# Reading a nanobody interface, swap by swap

The starting design is a nanobody that sits with its CDR2 loop against a DUF306 domain-containing protein from Alphaproteobacteria. All structures and binding effects here come from a prediction model, not from laboratory measurement.

Target: MRAYASALALVAIPLAGCETLTSKDPAPVQALSGEWTVDLRPSFEDAPYDQQMVLTVSRSGEMTGTFYGSEISEGRAGAGQGRVCAAWRTFDNSGPYQHSGCLEGDTIVGQSWSEGRDFVLPWTARRD

Starting nanobody: EVQLVESGGGLVQAGGSLRLSCVASGIGASLDYMAWYRQPPGNERDWVATIGPFGSSYADSVKGRFTVSRDNAKNTLYLQMNSLEPEDTATYYCWDTLQKIWGQGTLVTVSS

Folding the sequences together gives this model.
Amino acid sequence: MRAYASALALVAIPLAGCETLTSKDPAPVQALSGEWTVDLRPSFEDAPYDQQMVLTVSRSGEMTGTFYGSEISEGRAGAGQGRVCAAWRTFDNSGPYQHSGCLEGDTIVGQSWSEGRDFVLPWTARRD
Amino acid sequence: EVQLVESGGGLVQAGGSLRLSCVASGIGASLDYMAWYRQPPGNERDWVATIGPFGSSYADSVKGRFTVSRDNAKNTLYLQMNSLEPEDTATYYCWDTLQKIWGQGTLVTVSS
Repeated sequence: MRAYASALALVAIPLAGCETLTSKDPAPVQALSGEWTVDLRPSFEDAPYDQQMVLTVSRSGEMTGTFYGSEISEGRAGAGQGRVCAAWRTFDNSGPYQHSGCLEGDTIVGQSWSEGRDFVLPWTARRD
Repeated sequence: EVQLVESGGGLVQAGGSLRLSCVASGIGASLDYMAWYRQPPGNERDWVATIGPFGSSYADSVKGRFTVSRDNAKNTLYLQMNSLEPEDTATYYCWDTLQKIWGQGTLVTVSS
């Protein structure tokens, strides 16, 4: 009588660690938060024309701050199609303005609409 | 056609003040996007200040001393220059950024 013993090799598969996301992990829209220098020149050969923008974006996408000294009266950030974008309003003695922009790398590419004077100014912003 | 005419230049003592004016005239004249430049004797034109749709910007050398403003009812751009220094001596030009038009210039001389 010949007995055959089959050895079963157990291969331990290491469990890949799942990093637990915490409430401290930034939401994608919060990448818009910070201090920015806005280049408002219609052409890069034009006279220098810069303004400051300070954005504070909550995890839910509520946005506050200032755009060249005017308070943001309403602002919202959102993420979609691989982009992080925002839209916000300011107001001064020349009337209301609407602004919008999206992150592209380390810059925001955006535009501003002067409703009262009926024009659009494209701009870029770099993080301070 | 749009024309820009500067005035208000002259001789002033260091520490003094001047206000320059630039009057825009002609069909299509506007002050929506204007700048001041200056050309010191024997040098290139240097940017001084810009006023556009969303406020004003200044060269570092003039921040806190110079103020650009406009009066759309008079089609006039202003440059208020305070605490003048001899290094501010130059011919000052207004520039219409959209129309690409220079004014004729006004000479400012700041003496010690």

Numbering is sequential along each chain, not by an antibody scheme. The binder's F54 nestles among target L40, Y68, Y97, S112, F119 and L121, while the CDR2 backbone hydrogen-bonds to target Y49, Q51 and R117. Binder Y33, Y37, W47 and T97 line the target loop from P42 to Y49, where binder K100 forms a salt bridge with target D46.

Each trial modifies the working design, the best so far, and is compared with it. Swaps always name binder residues.

## Trial 1: G52A+T97I

G52A+T97I is predicted to bind far more weakly. Originally, binder G52 grazes target Y49, and T97 in CDR3 rests on target D46. Both swaps add nonpolar bulk, but the variant has no reliable pose, and their effects cannot be separated.

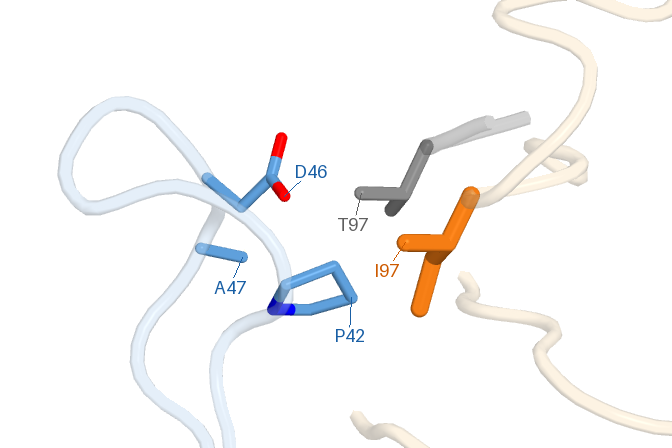
T97I beside target P42, D46 and A47, with the old side chain gray, the new one orange and target residues blue. In every panel, a dashed line is a polar contact in that particular model; some don't hold up in repeat predictions, and the text doesn't count them.

## Trial 2: D32K+G52N

D32K+G52N comes out far behind in the prediction, with no dependable placement. Binder D32, in CDR1, has no steady target contact to lose. A side chain replacing G52 might crowd the loop near target Y49, though the charge reversal could also matter.

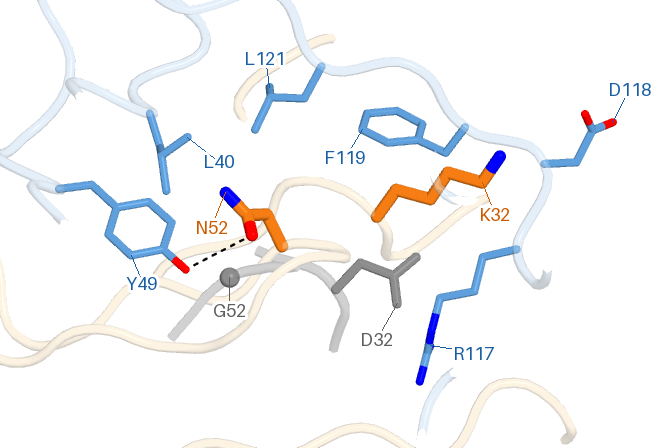
G52N and D32K with target L40, Y49, R117, D118, F119 and L121.

## Trial 3: Y33E+F54L

Y33E+F54L is predicted to be strongly deleterious. A carboxylate replaces the CDR1 ring lying on target P42 and Y49, while binder position 54 shrinks but stays hydrophobic. Without a trustworthy pose, this trial cannot say which matters.

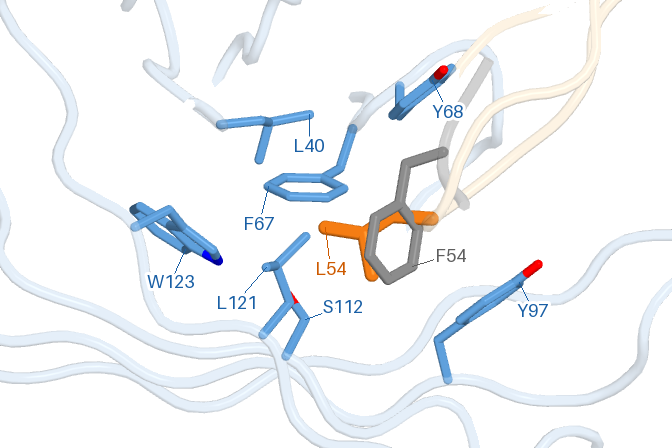
F54L among target L40, F67, Y68, Y97 and L121.

## Trial 4: Y33D+G55D

With Y33D+G55D, predicted binding is much weaker and the pose uncertain. The binder again loses its Y33 ring, and G55, whose backbone hydrogen-bonds to target Y49, gains a charged side chain. Either could be costly.

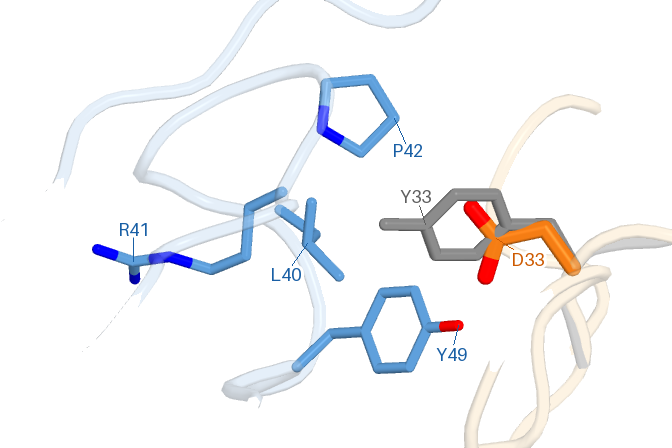
Y33D laid onto the earlier pose, near target L40, R41, P42 and Y49.

## Trial 5: G55L

G55L alone falls far behind in the prediction and cannot be placed reliably. Glycine fits tight spaces and adopts backbone angles that other residues resist, and the loop may need either property to keep its hydrogen bond to target Y49.

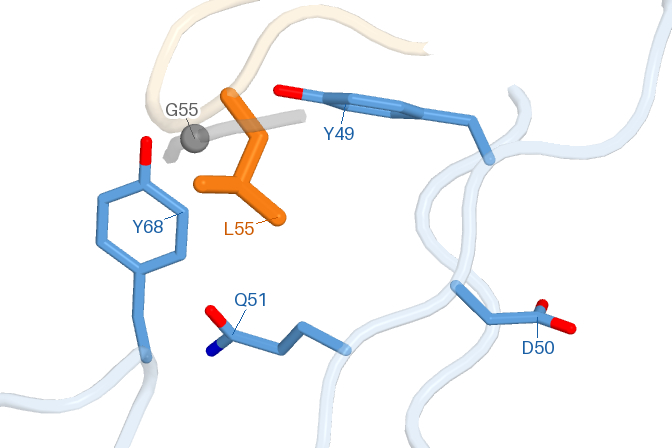
G55L beside target Y49, D50, Q51 and Y68.

## Trial 6: D32Q+G52N

D32Q+G52N is predicted to bind far more weakly, with no settled pose. Neutral glutamine at binder position 32 gives the same outcome as lysine, so suspicion falls on the shared G52N, next to target Y49.

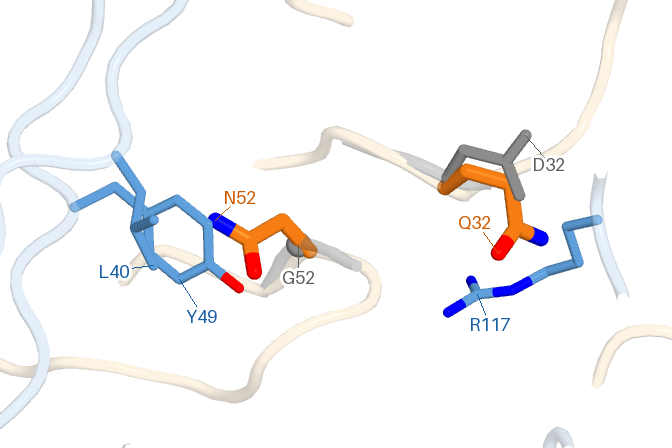
D32Q and G52N laid onto the earlier pose, with target L40, Y49 and R117.

## Trial 7: F54Y+G55N

The prediction puts F54Y+G55N far behind, leaving its placement unresolved. Tyrosine adds a hydroxyl to a ring in largely hydrophobic surroundings, and asparagine replaces the glycine bonded to target Y49. Losing that glycine could be explanation enough.

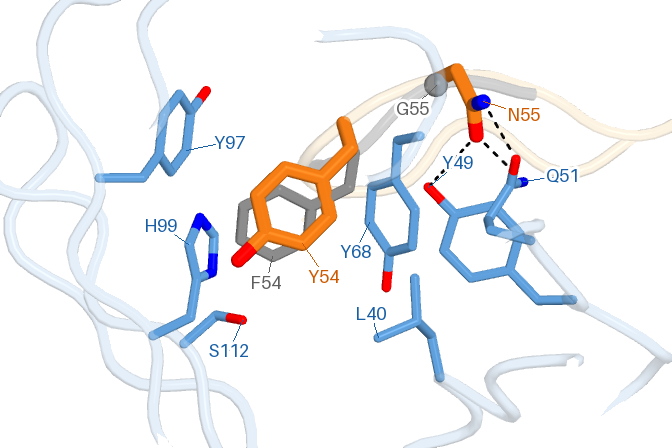
F54Y and G55N with target L40, Y49, Q51, Y68, Y97 and H99.

## Trial 8: F54Y+G55A

F54Y+G55A is also predicted to be strongly deleterious, without a credible pose. Even a methyl group may be too much at binder position 55, although the accompanying tyrosine prevents a firm conclusion.

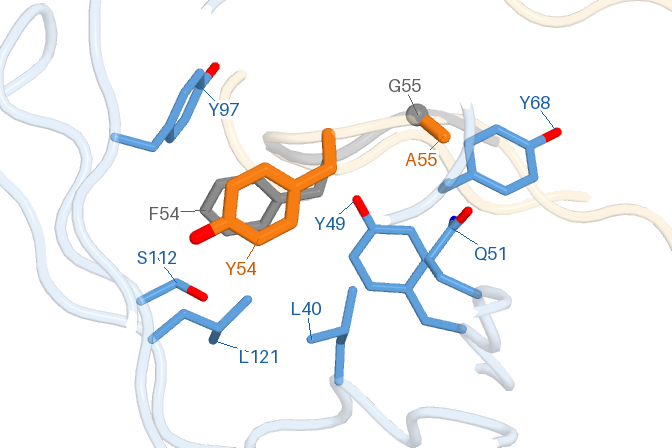
F54Y and G55A with target L40, Y49, Q51, Y68, Y97 and L121.

## Trial 9: S56N

S56N is predicted to bind more weakly. The serine's backbone hydrogen-bonds to target Q51, whereas asparagine only brushes target Y49 and Q51. The larger side chain may nudge the backbone out of position.

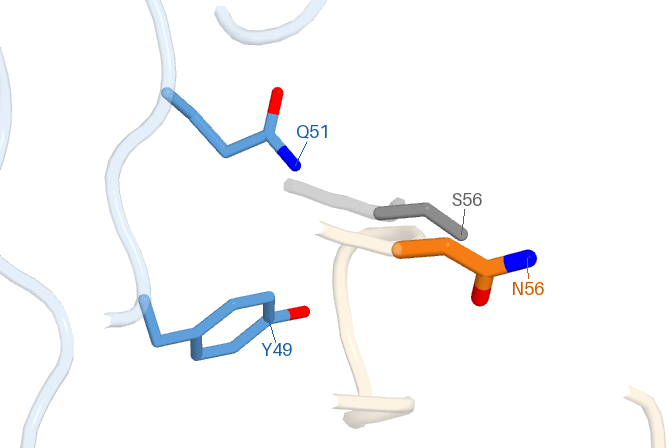
S56N next to target Y49 and Q51.

## Trial 10: P53F

P53F comes out ahead in the prediction and joins the working design. Proline lies against target Y49 and F119; phenylalanine spans target P42, F119 and L121, keeping the backbone bond to R117 and adding one to Y49. Binder F54 trades target F119 and L121 for F67 and loses its bond to Q51, which binder S57 now engages. Broader hydrophobic coverage plausibly helps.

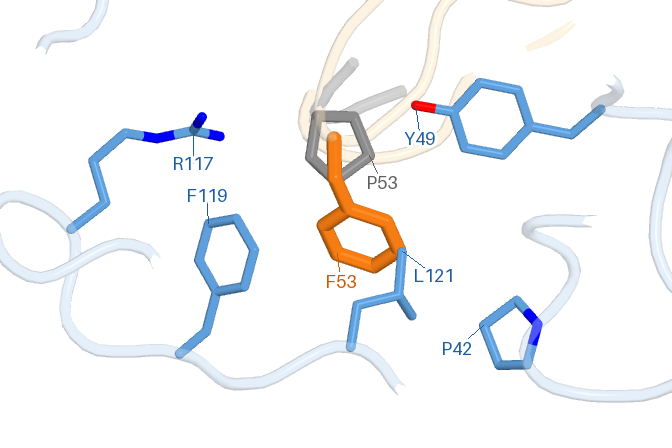
P53F with target P42, Y49, R117, F119 and L121.

## Trial 11: Y33F

Y33F weakens predicted binding. The ring still meets target P42 and Y49 and now touches R41, but contact with D46 and a hydrogen bond to the A47 backbone disappear. The hydroxyl appears useful here, and new CDR2 contacts do not compensate.

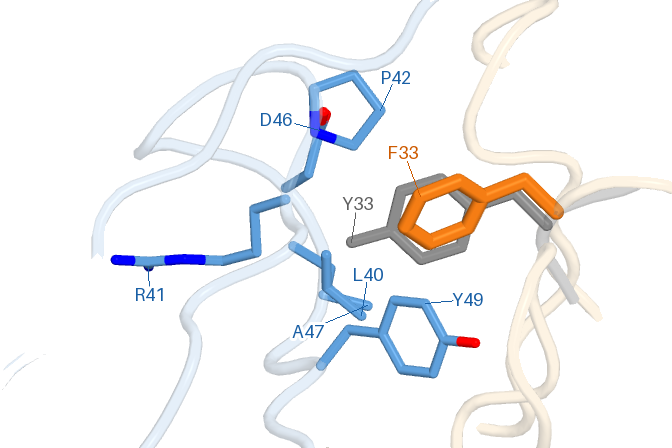
Y33F beside target R41, P42, D46, A47 and Y49.

## Trial 12: F53I+F54L

F53I+F54L lands behind in the prediction. Isoleucine keeps target F119 and L121 but misses P42. Leucine retains target L40 and Y97 and gains L121, but gives up F67, Y68 and S112. Together they may fill this surface less snugly.

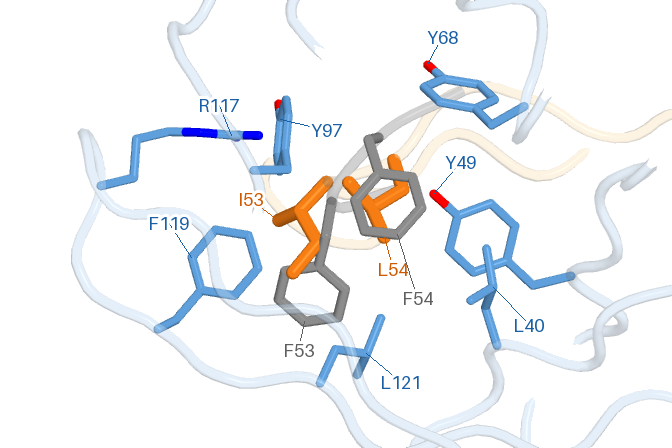
F53I and F54L with target L40, Y49, Y68, Y97, F119 and L121.

## Trial 13: G52V+F54R

G52V+F54R is predicted to bind much more weakly, and no convincing pose emerges. Branched valine could crowd target Y49, while arginine would bring a charge among target L40, F67 and Y68. Either is a plausible cause.

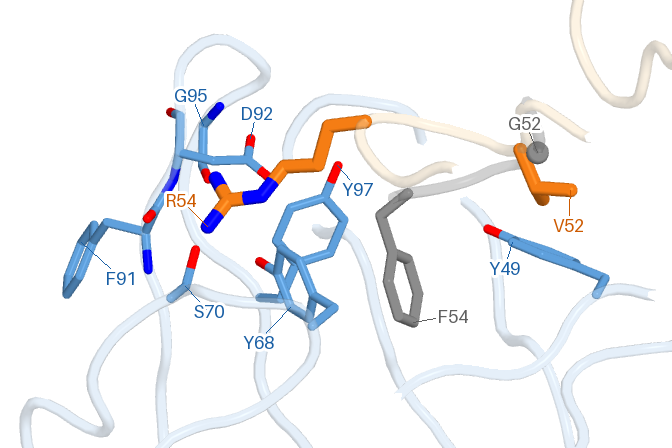
F54R and G52V laid onto the earlier pose, near target Y49, Y68, F91, D92 and Y97.

## Trial 14: F54T+S57M

F54T+S57M trails far behind in the prediction. Threonine keeps backbone bonding but leaves the hydrophobic pocket, leaning only on target Q51. Methionine exchanges serine's hydrogen bonds to target D50 and Q51 for packing along P48 to D50. The vacated pocket is a likely cost, though neither swap is isolated.

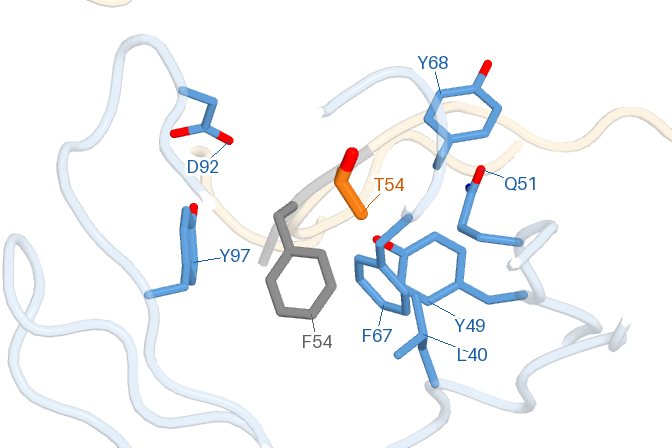
F54T with target L40, Y49, Q51, F67, Y68 and Y97.

## Trial 15: Y33G

Y33G is predicted to be strongly deleterious, leaving the pose in doubt. It removes the whole side chain covering target P42, D46 and Y49. Given the milder loss with Y33F, the ring seems to be an important support.

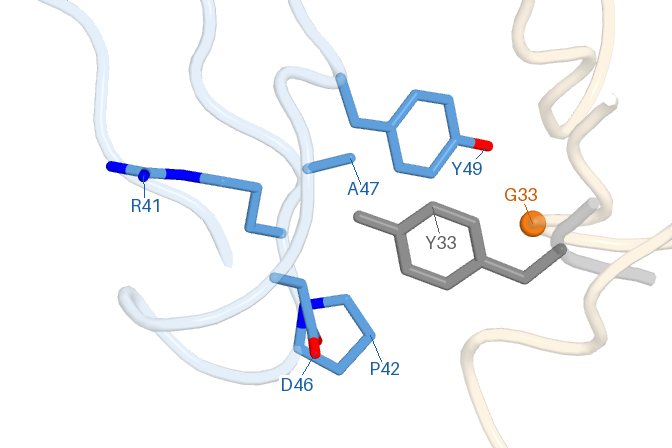
Y33G beside target R41, P42, D46, A47 and Y49.

## Trial 16: F53P+F54L

F53P+F54L is predicted to bind more tightly and becomes the working design, now simply the starting sequence with F54L. The restored proline touches target Y49, F119 and L121, with backbone bonds to target Y97 and R117. Leucine fits against target L40, F67, Y68 and Y97, and binder G55 regains its bond to target Y49.

Proline's rigidity may seat leucine better than isoleucine does in trial 12. The result also points to Y33E as the liability in trial 3.

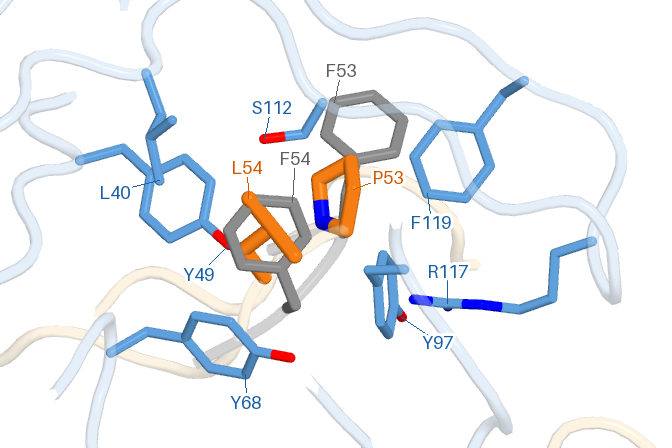
F53P and F54L with target L40, Y49, Y68, Y97, R117 and F119.

## Trial 17: Y33R+K100L

Predicted binding is far weaker with Y33R+K100L. Arginine keeps target Y49 but loses P42, and leucine cannot form the salt bridge to target D46. The pose shifts, separating binder Y37 and W47 from target A47 and P48. Either swap might loosen the hold on this loop.

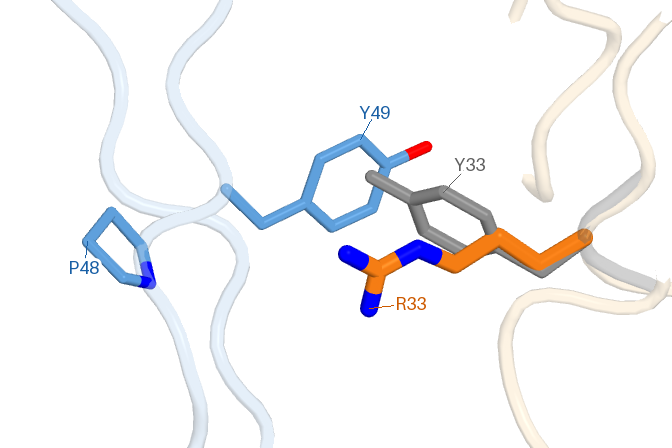
Y33R near target P48 and Y49, with the old binder laid onto the new pose.

## Trial 18: T97I+Q99K

T97I+Q99K is predicted to be beneficial and is carried forward. Where threonine meets only target D46, isoleucine also covers P42 and A47. Binder L98 now reaches target P42, and binder L54 reaches target L121. Position 99 has no steady contact before or after, so isoleucine's packing is the likelier explanation, though it is not isolated. In hindsight, G52A probably accounts for trial 1.

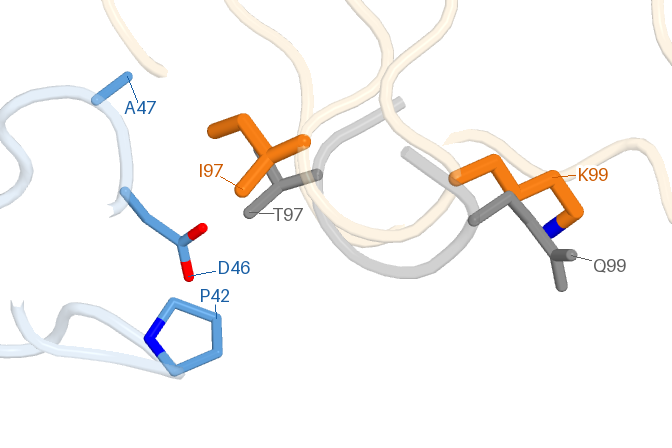
T97I and Q99K with target P42, D46 and A47.

## The resulting design: F54L+T97I+Q99K

The best design overall carries F54L+T97I+Q99K. It comes out far ahead of the start in the prediction, with a confidently modelled interface.

Final nanobody: EVQLVESGGGLVQAGGSLRLSCVASGIGASLDYMAWYRQPPGNERDWVATIGPLGSSYADSVKGRFTVSRDNAKNTLYLQMNSLEPEDTATYYCWDILKKIWGQGTLVTVSS

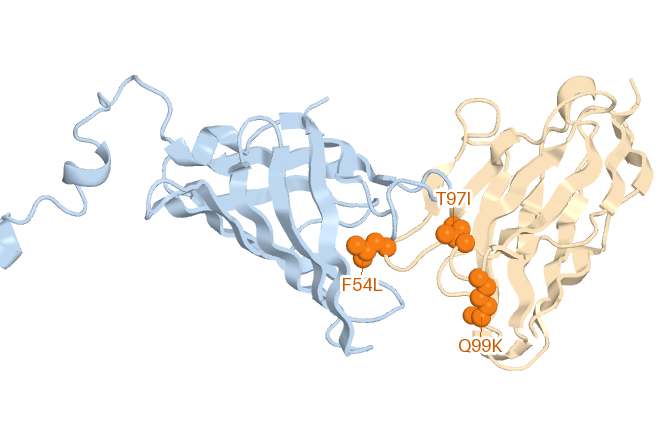
The final complex, target pale blue and binder pale orange, with side chains that differ from the start as orange spheres.

## What this target wants

The predictions favor a hydrophobic side chain at binder position 54, in the pocket of target L40, F67, Y68 and Y97. Its neighbor matters: P53 with L54 is the best pairing tried. Around it, they favor G52, G55 and S56, whose backbones hydrogen-bond to target Y49 and Q51.

Along the target's P42 to Y49 loop, the favored binder has tyrosine at 33, framework aromatics at 37 and 47, probably nonpolar isoleucine at 97, and lysine at 100 facing target D46.

The predictions argue against replacing either CDR2 glycine or losing the ring at 33. Charged or polar residues at 54 also look risky, although that evidence, like the evidence for 52 and 100, comes only from paired swaps.